# Side-chain requirements of a nanobody designed against VapC9

The target was an archaeal VapC9 PIN-like domain-containing protein.

Target sequence: METNWTWNNPVIVMQRVIVDACGWVAVIEAGINIDKALMETFGSKNLALVPKVLEELESLNDKKLMIPMLVSKSESFIPSNVDSKHTDDLLFALSIEKGWPVLTVDTQLKRRLSQANQPWIEVIGNSHLRFVD

Starting nanobody, numbered sequentially along the chain: QVQLVESGGGLVQAGGSLRLSCAASGFTLSNRTVGWYRQAPGKQRELVAAIMPYGLRVYADFVKGRFTISRGNAKNTVYLQMNSLSVEDTAVYYCATQSGSGLDESEFDYWGQGTQVTVSS

This is the structural model for those sequences.
């Protein structure tokens, strides 16, 4: 729960998956149907896109990445109270703030998330997703 | 030659609405990043909203669904619809644009002169 909550009026927070650039690339390269795979592994296909991640994906200059599709499936978020411009810091801060898993295959980010007891979703066997809690 | 012009500011009662416009001349705004920033006296300039390539819209946390950014490509203009205004929204509002996808202020190459928004209680 990221917002105010009372016993008579619970606030239901939509669960989302925070997209890391490397995670999106892995999904595209594996040919994964992201909506179906997320529904099967996590139970929500709603994506959260940090603007810095869009910048990184565009810098790859690869139309096969289907960036317009990513944007159409996403809502944008900027984490609160973080001074860093580094993408991993922004993704980590948003994960802590919202409690949402990060779609990533980055070993360093996964280690950082693990140390903070935060979940992630990763591509396994170049074929499917795994939720890691 | 190259210019951004804000309009639509003014005085409004709390709870009211304003629509800000950012019109470009001398270049095309379509598929550019356009940001709205605001600066209240004695405070640092802060991002309010941005519209990025592919139509990704970005809002600061304090917006909380009250503001909507949009493009009017036929008029080479970007709009900021501001609803449910409060005294804390009082500031000078600036539009800015850049050809890339970043939101760092230093990456914006064109800035407007600003338009004052004043919200009375």

Every structure and every effect on binding reported here was a computational prediction, not an experimental measurement.

## Tyr54Leu

The starting design served as the initial template, the design on which a variant was built and against which it was judged. Leucine replaced its CDR2 residue Tyr54, which lay against the target's helical residues Glu58, Ile67, Pro68 and Val71. The calculation strongly disfavored the mutation, and the template was kept. The variant could not be placed reliably on the target, perhaps because leucine was too short to span this patch.

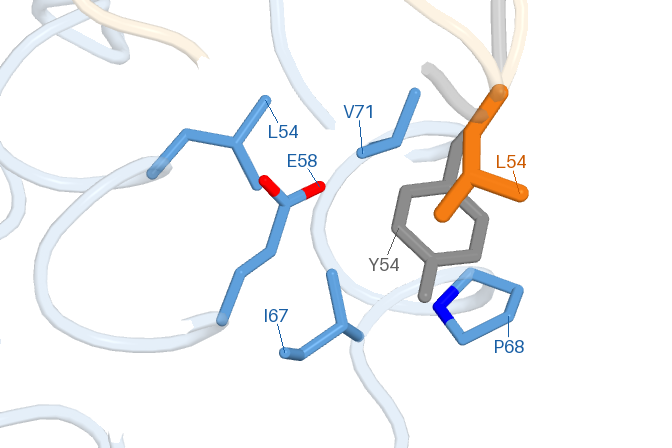
Tyr54Leu, with the old side chain in gray, the new one in orange, and target Leu54, Glu58, Ile67, Pro68 and Val71 in blue. These views use one predicted model apiece and draw its polar contacts as dashes; some don't hold up in repeat predictions, and the text doesn't count them.

## Ser101Phe

In CDR3, phenylalanine replaced Ser101, which touched target Glu55 and formed a hydrogen bond with target Glu58. This variant was predicted to bind more tightly and became the template.

The ring gave up the hydrogen bond but rested against target Leu54, Glu55 and Glu58. Covering the leucine and the nonpolar stems of the glutamates probably outweighed that loss. Nearby, target Pro51 gained a contact with binder Leu56 and lost those with binder Val58 and Leu103, while binder Met52 lost contact with target Leu54.

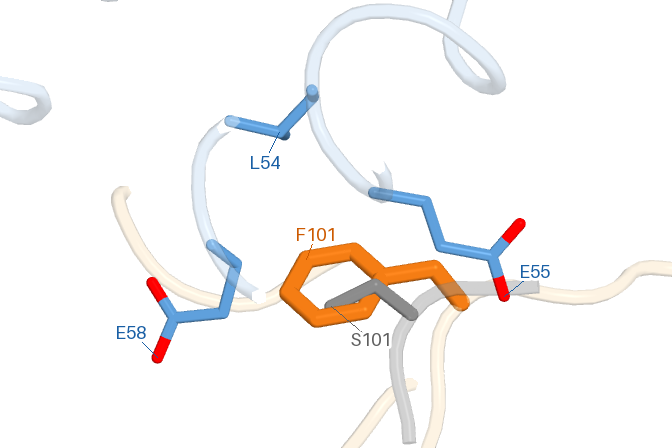
Ser101Phe beside target Leu54, Glu55 and Glu58.

## Asp104Pro

Asp104 of CDR3, which formed a salt bridge with Lys85 in a target loop, was changed to proline. The mutation was predicted to be severely damaging and was discarded. No dependable model of the complex emerged. Proline removes the charge and also restricts the backbone, and either effect could have been responsible.

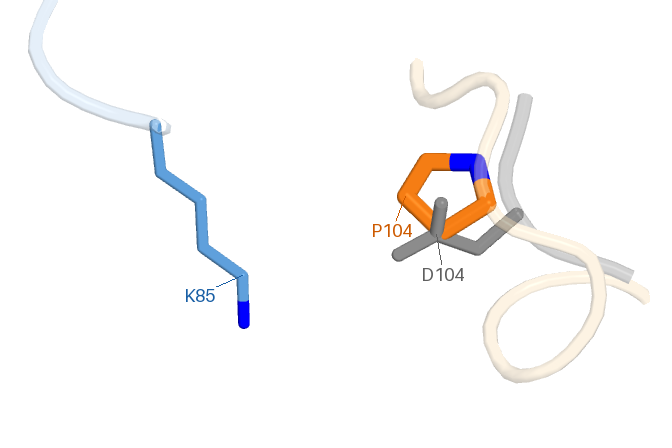
Asp104Pro beside target Lys85.

## Phe101Trp

Tryptophan was substituted for binder Phe101, whose ring covered target Leu54, Glu55 and Glu58. The variant was predicted to bind far more weakly, so phenylalanine stayed. Its position on the target was too uncertain for contacts to be assigned, but the larger double ring may not have fitted the space beside the helix.

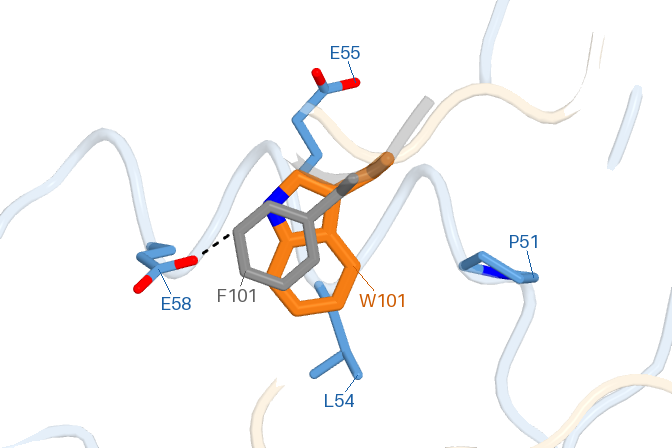
Phe101Trp with target Pro51, Leu54, Glu55 and Glu58.

## Phe101His

The same phenylalanine, in contact with target Leu54, Glu55 and Glu58, was mutated to histidine. This change was heavily disfavored by the calculation and was not adopted. The binding geometry was left unresolved. A smaller, more polar ring plausibly made a poor cover for nonpolar atoms, suggesting that aromatic character alone was insufficient.

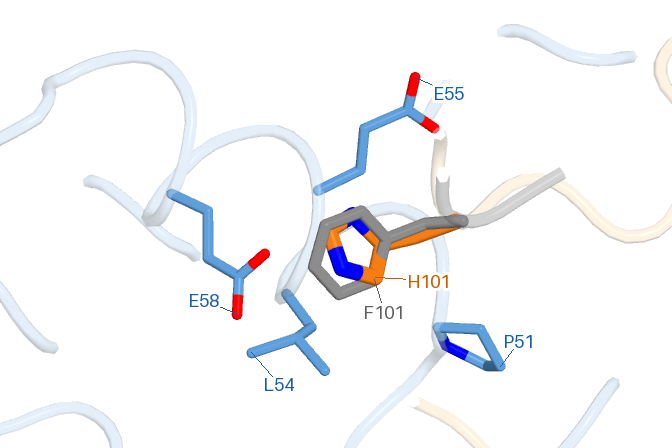
Phe101His with target Pro51, Leu54, Glu55 and Glu58.

## Tyr54Glu

Glutamate replaced binder Tyr54, which in the Phe101 template made a hydrogen bond to target Glu58 as well as lying against that residue, Ile67, Pro68 and Val71. The mutation was expected to hurt binding greatly and was rejected. No trustworthy bound arrangement was found. Besides removing the ring, the change would have put a negative charge near an acidic residue and a nonpolar patch, both likely to be unfavorable neighbors.

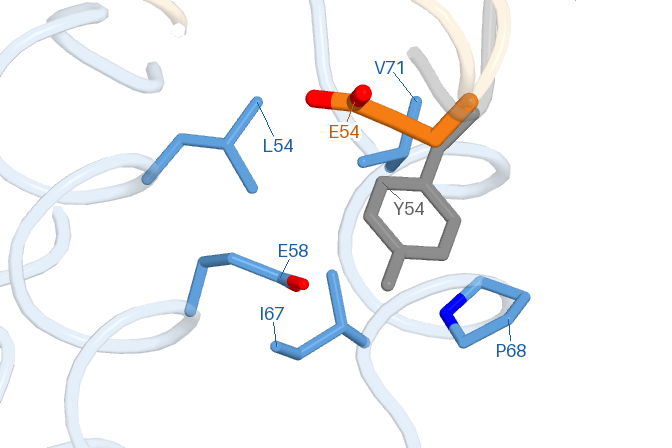
Tyr54Glu, superimposed on the template's pose, with target Leu54, Glu58, Ile67, Pro68 and Val71.

## Tyr54Phe

Phenylalanine at binder position 54 preserved the ring that met target Ile67, Pro68 and Val71, and removed the hydroxyl able to bond with target Glu58. Predicted binding was much weaker, and tyrosine was retained. The complex could not be modelled with confidence. Because the two side chains differ only in the hydroxyl, the result pointed to that group as important, probably through its hydrogen bond.

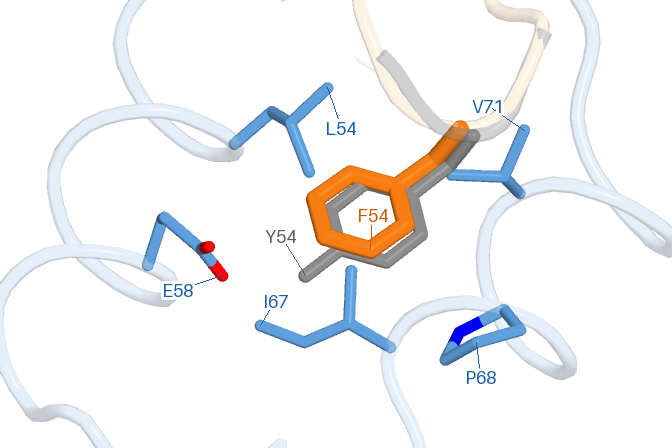
Tyr54Phe among target Leu54, Glu58, Ile67, Pro68 and Val71.

## Asp104Glu

Binder Asp104, the salt-bridge partner of target Lys85, was lengthened to glutamate. The mutation was predicted to be tolerated, with no clear gain, and the template was unchanged. Glu104 only grazed the lysine. A well-formed salt bridge therefore seemed dispensable, at least while the negative charge remained and the backbone was free of proline's constraint.

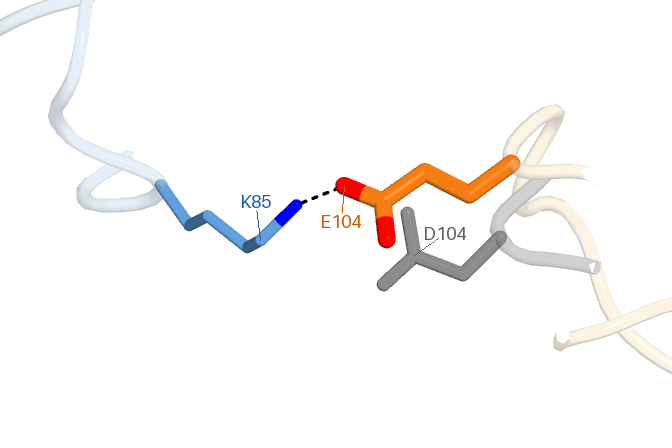
Asp104Glu beside target Lys85.

## Gly55Tyr

Tyrosine was introduced in place of CDR2 Gly55, which made only a marginal contact with target Val71. The calculation strongly disfavored this variant, and it was set aside. Without a reliable placement, contacts could not explain the result. Glycine can adopt backbone angles that strain other residues, and the CDR2 turn may have depended on this freedom.

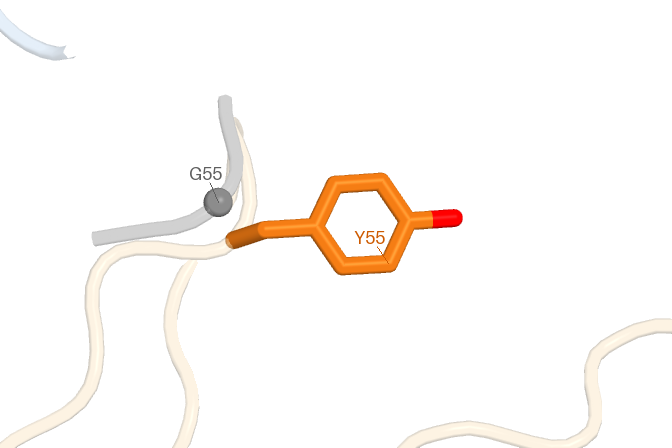
Gly55Tyr, with no target residue near enough to be drawn.

## Tyr54His

Histidine took the place of binder Tyr54, which bridged target Glu58 and the patch formed by Ile67, Pro68 and Val71. The change was predicted to be highly damaging and was not carried forward. The variant's binding mode was uncertain. Although histidine can form hydrogen bonds, its shorter side chain probably could not reach the glutamate while also covering the patch.

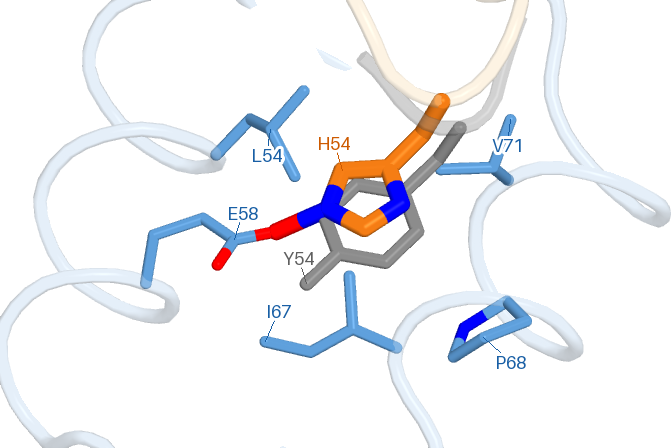
Tyr54His among target Leu54, Glu58, Ile67, Pro68 and Val71.

## Leu103Phe

In CDR3, Leu103, which lightly brushed target Ile78, was enlarged to phenylalanine. The variant was predicted to bind more weakly, and leucine was kept. Phe103 made fuller contact with the isoleucine, so the contacts did not account for the loss. Adding hydrophobic contact was evidently no guarantee of a better prediction.

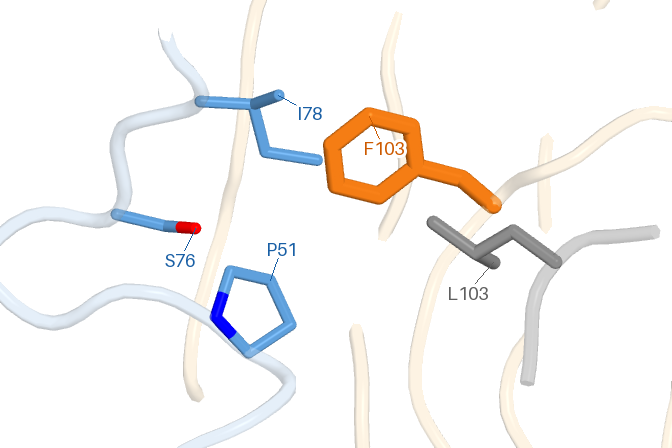
Leu103Phe with target Pro51, Ser76 and Ile78.

## Tyr54Ile

Binder Tyr54, with its contacts to target Glu58, Ile67, Pro68 and Val71, was exchanged for isoleucine. This was expected to hurt binding severely, and the template stood. The calculation produced no credible complex. Like leucine, isoleucine offered nonpolar surface without the reach or hydroxyl that the site appeared to require.

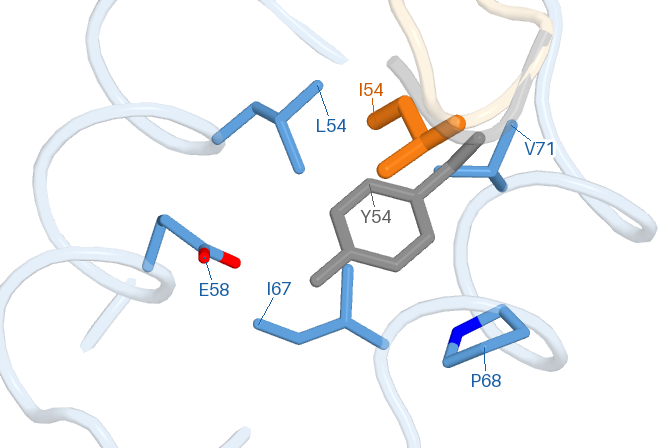
Tyr54Ile, overlaid on the template's pose, with target Leu54, Glu58, Ile67, Pro68 and Val71.

## Pro53Val

Valine replaced Pro53, a CDR2 residue in glancing contact with target Leu54. Predicted binding was essentially unchanged, and proline remained in the template. Val53 touched the same leucine just as lightly, suggesting that this position was peripheral and that the loop did not rely on proline's rigidity.

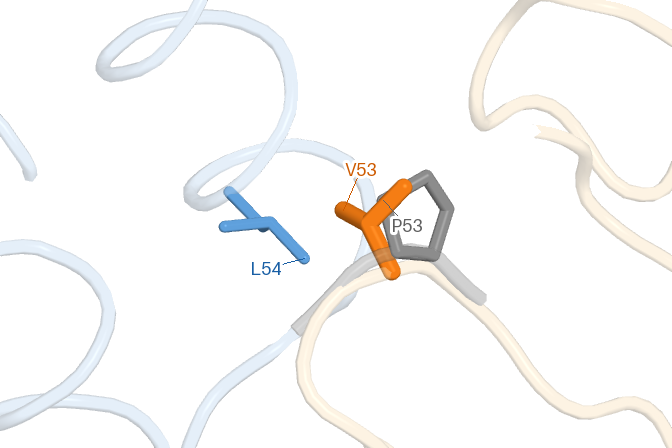
Pro53Val beside target Leu54.

## Leu56Gln

Leu56 of CDR2, nestled among target Leu49, Pro51, Leu54, Val71 and Ser76, was mutated to glutamine. The variant was predicted to bind far more weakly and was dropped. Its orientation on the target could not be established. Burying an amide in this largely hydrophobic site would probably have cost hydrogen bonds to water without adequate replacement.

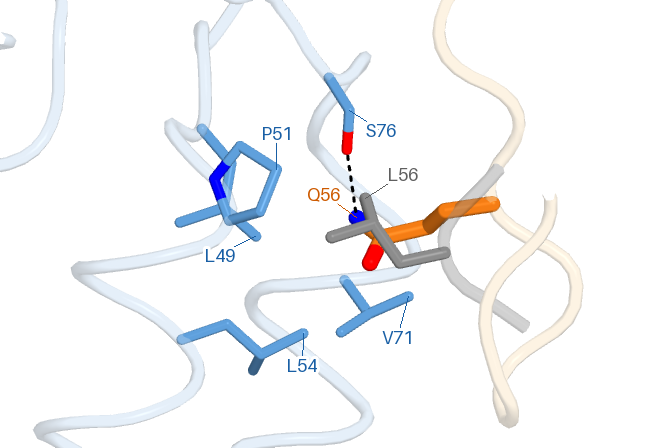
Leu56Gln among target Leu49, Pro51, Leu54, Val71 and Ser76.

## Gly102Ser

Serine was substituted for CDR3 Gly102, which had no persistent contact with the target. The calculation strongly favored the mutation, and this variant, carrying both Phe101 and Ser102, became the template.

Ser102 itself only skimmed target Glu55. Elsewhere, binder Met52 regained its contact with target Leu54, and target Pro51 was again met by binder Val58 and Leu103 instead of Met52 and Leu56. The serine's own contact seemed too slight to explain so large a gain. It may have acted indirectly, restricting the flexibility of CDR3 and changing how the neighboring side chains were seated.

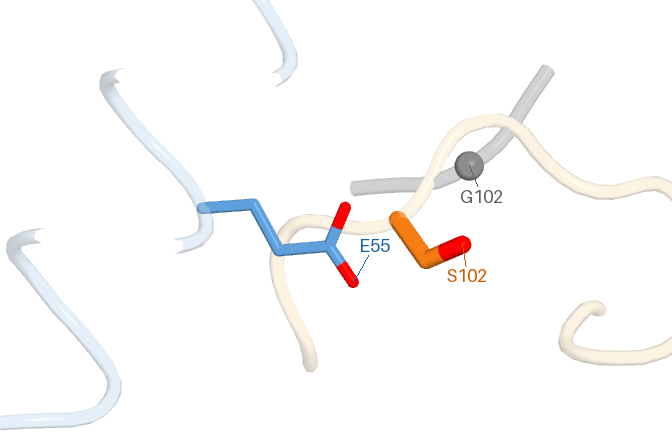
Gly102Ser beside target Glu55.

## Tyr59Lys

Lysine replaced CDR2 Tyr59, which lay just within reach of target Ile78. The mutation was predicted to be roughly neutral and was not incorporated. Lys59 had no lasting target contact, and the backbone hydrogen bond from binder Arg57 to target Ser76 was lost. Neither that bond nor the tyrosine ring therefore appeared decisive.

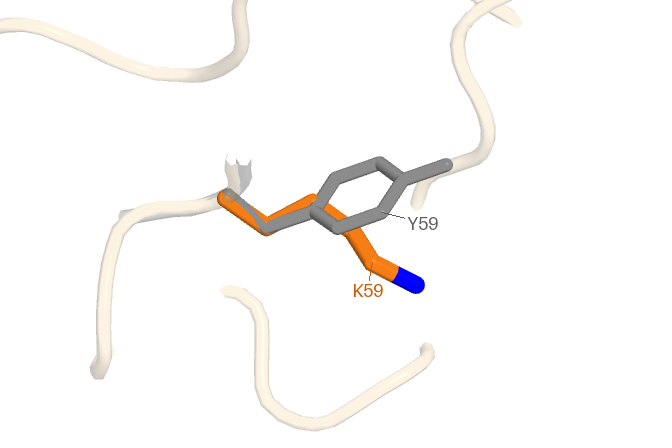
Tyr59Lys, with no target residue close enough to be shown.

## Glu107Ala

Glu107 of CDR3 was shortened to alanine. It had been near the like-charged target Glu55 in the starting design, but made no consistent target contact in the current template. The calculation neither favored nor disfavored the change, so glutamate stayed. Ala107 also remained clear of the target, and there was presumably little repulsion to relieve.

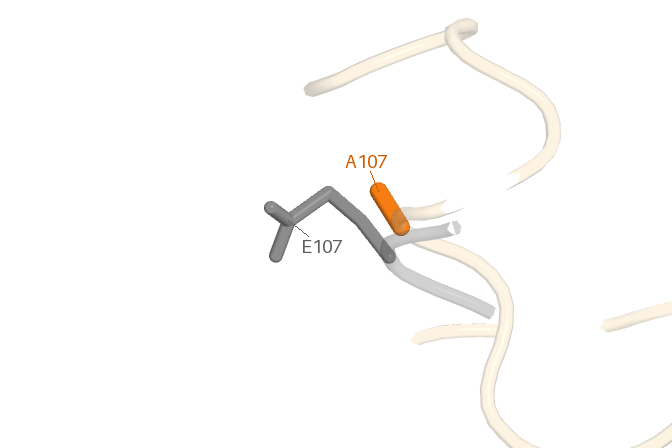
Glu107Ala, with no target residue within drawing range.

## Phe101Asn

Asparagine replaced binder Phe101, which still lay across target Leu54, Glu55 and Glu58. The variant was predicted to bind much more weakly, and the template was retained. Asn101 kept only the contact with target Glu55. Losing the other contacts supported the inference that a broad nonpolar ring suited this helix better than a small polar group.

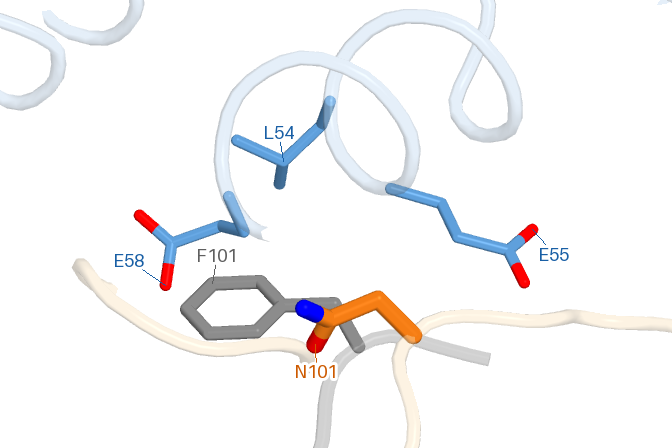
Phe101Asn with target Leu54, Glu55 and Glu58.

## The design carrying Ser101Phe and Gly102Ser

The best design overall differed from the start by these two adjacent CDR3 mutations. It was predicted to bind far more tightly than the starting nanobody, and its interface was modelled with confidence.

Final sequence: QVQLVESGGGLVQAGGSLRLSCAASGFTLSNRTVGWYRQAPGKQRELVAAIMPYGLRVYADFVKGRFTISRGNAKNTVYLQMNSLSVEDTAVYYCATQSGFSLDESEFDYWGQGTQVTVSS

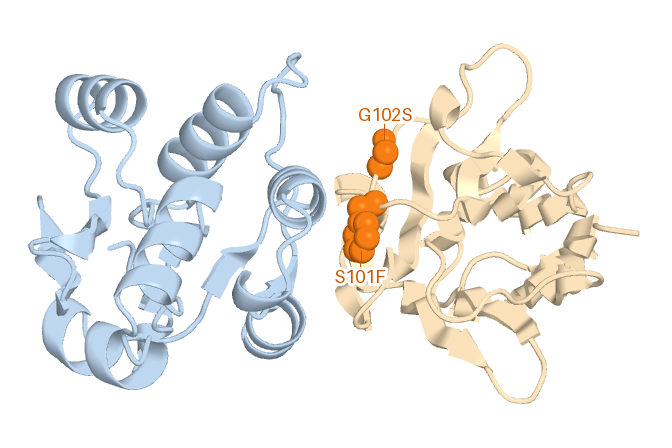
The whole final complex, with the target in pale blue, the binder in pale orange, and the side chains introduced by Ser101Phe and Gly102Ser as orange spheres.

## What the predictions favored against this target

Three binder side chains appeared to carry the interface. Position 54 called for tyrosine, with its ring against target Ile67, Pro68 and Val71 and a hydrogen bond to target Glu58; leucine, isoleucine, glutamate, histidine and even phenylalanine were strongly disfavored. Position 56 favored nonpolar leucine over glutamine against target Leu49, Val71 and Ser76. Position 101 favored phenylalanine across target Leu54, Glu55 and Glu58, ahead of the more polar serine, asparagine and histidine and the bulkier tryptophan.

Around this core, binder Met52 met target Leu54, binder Val58 and Leu103 met target Pro51, and the backbone of binder Arg57 bonded to target Ser76. Either acidic residue was acceptable at binder position 104, facing target Lys85. Loop conformation also seemed to matter, since glycine was preferred to tyrosine at position 55, whereas serine was much preferred to glycine at 102. Binder positions 53, 59 and 107 each tolerated the one substitution tried.

The predictions thus favored a binder with Tyr54, Gly55 and Leu56 in CDR2, and Phe101, Ser102 and an acidic residue at 104 in CDR3. They argued against removing the hydroxyl at 54, putting polar groups at 56 or 101, introducing larger aromatic side chains at 55, 101 or 103, and placing proline at 104.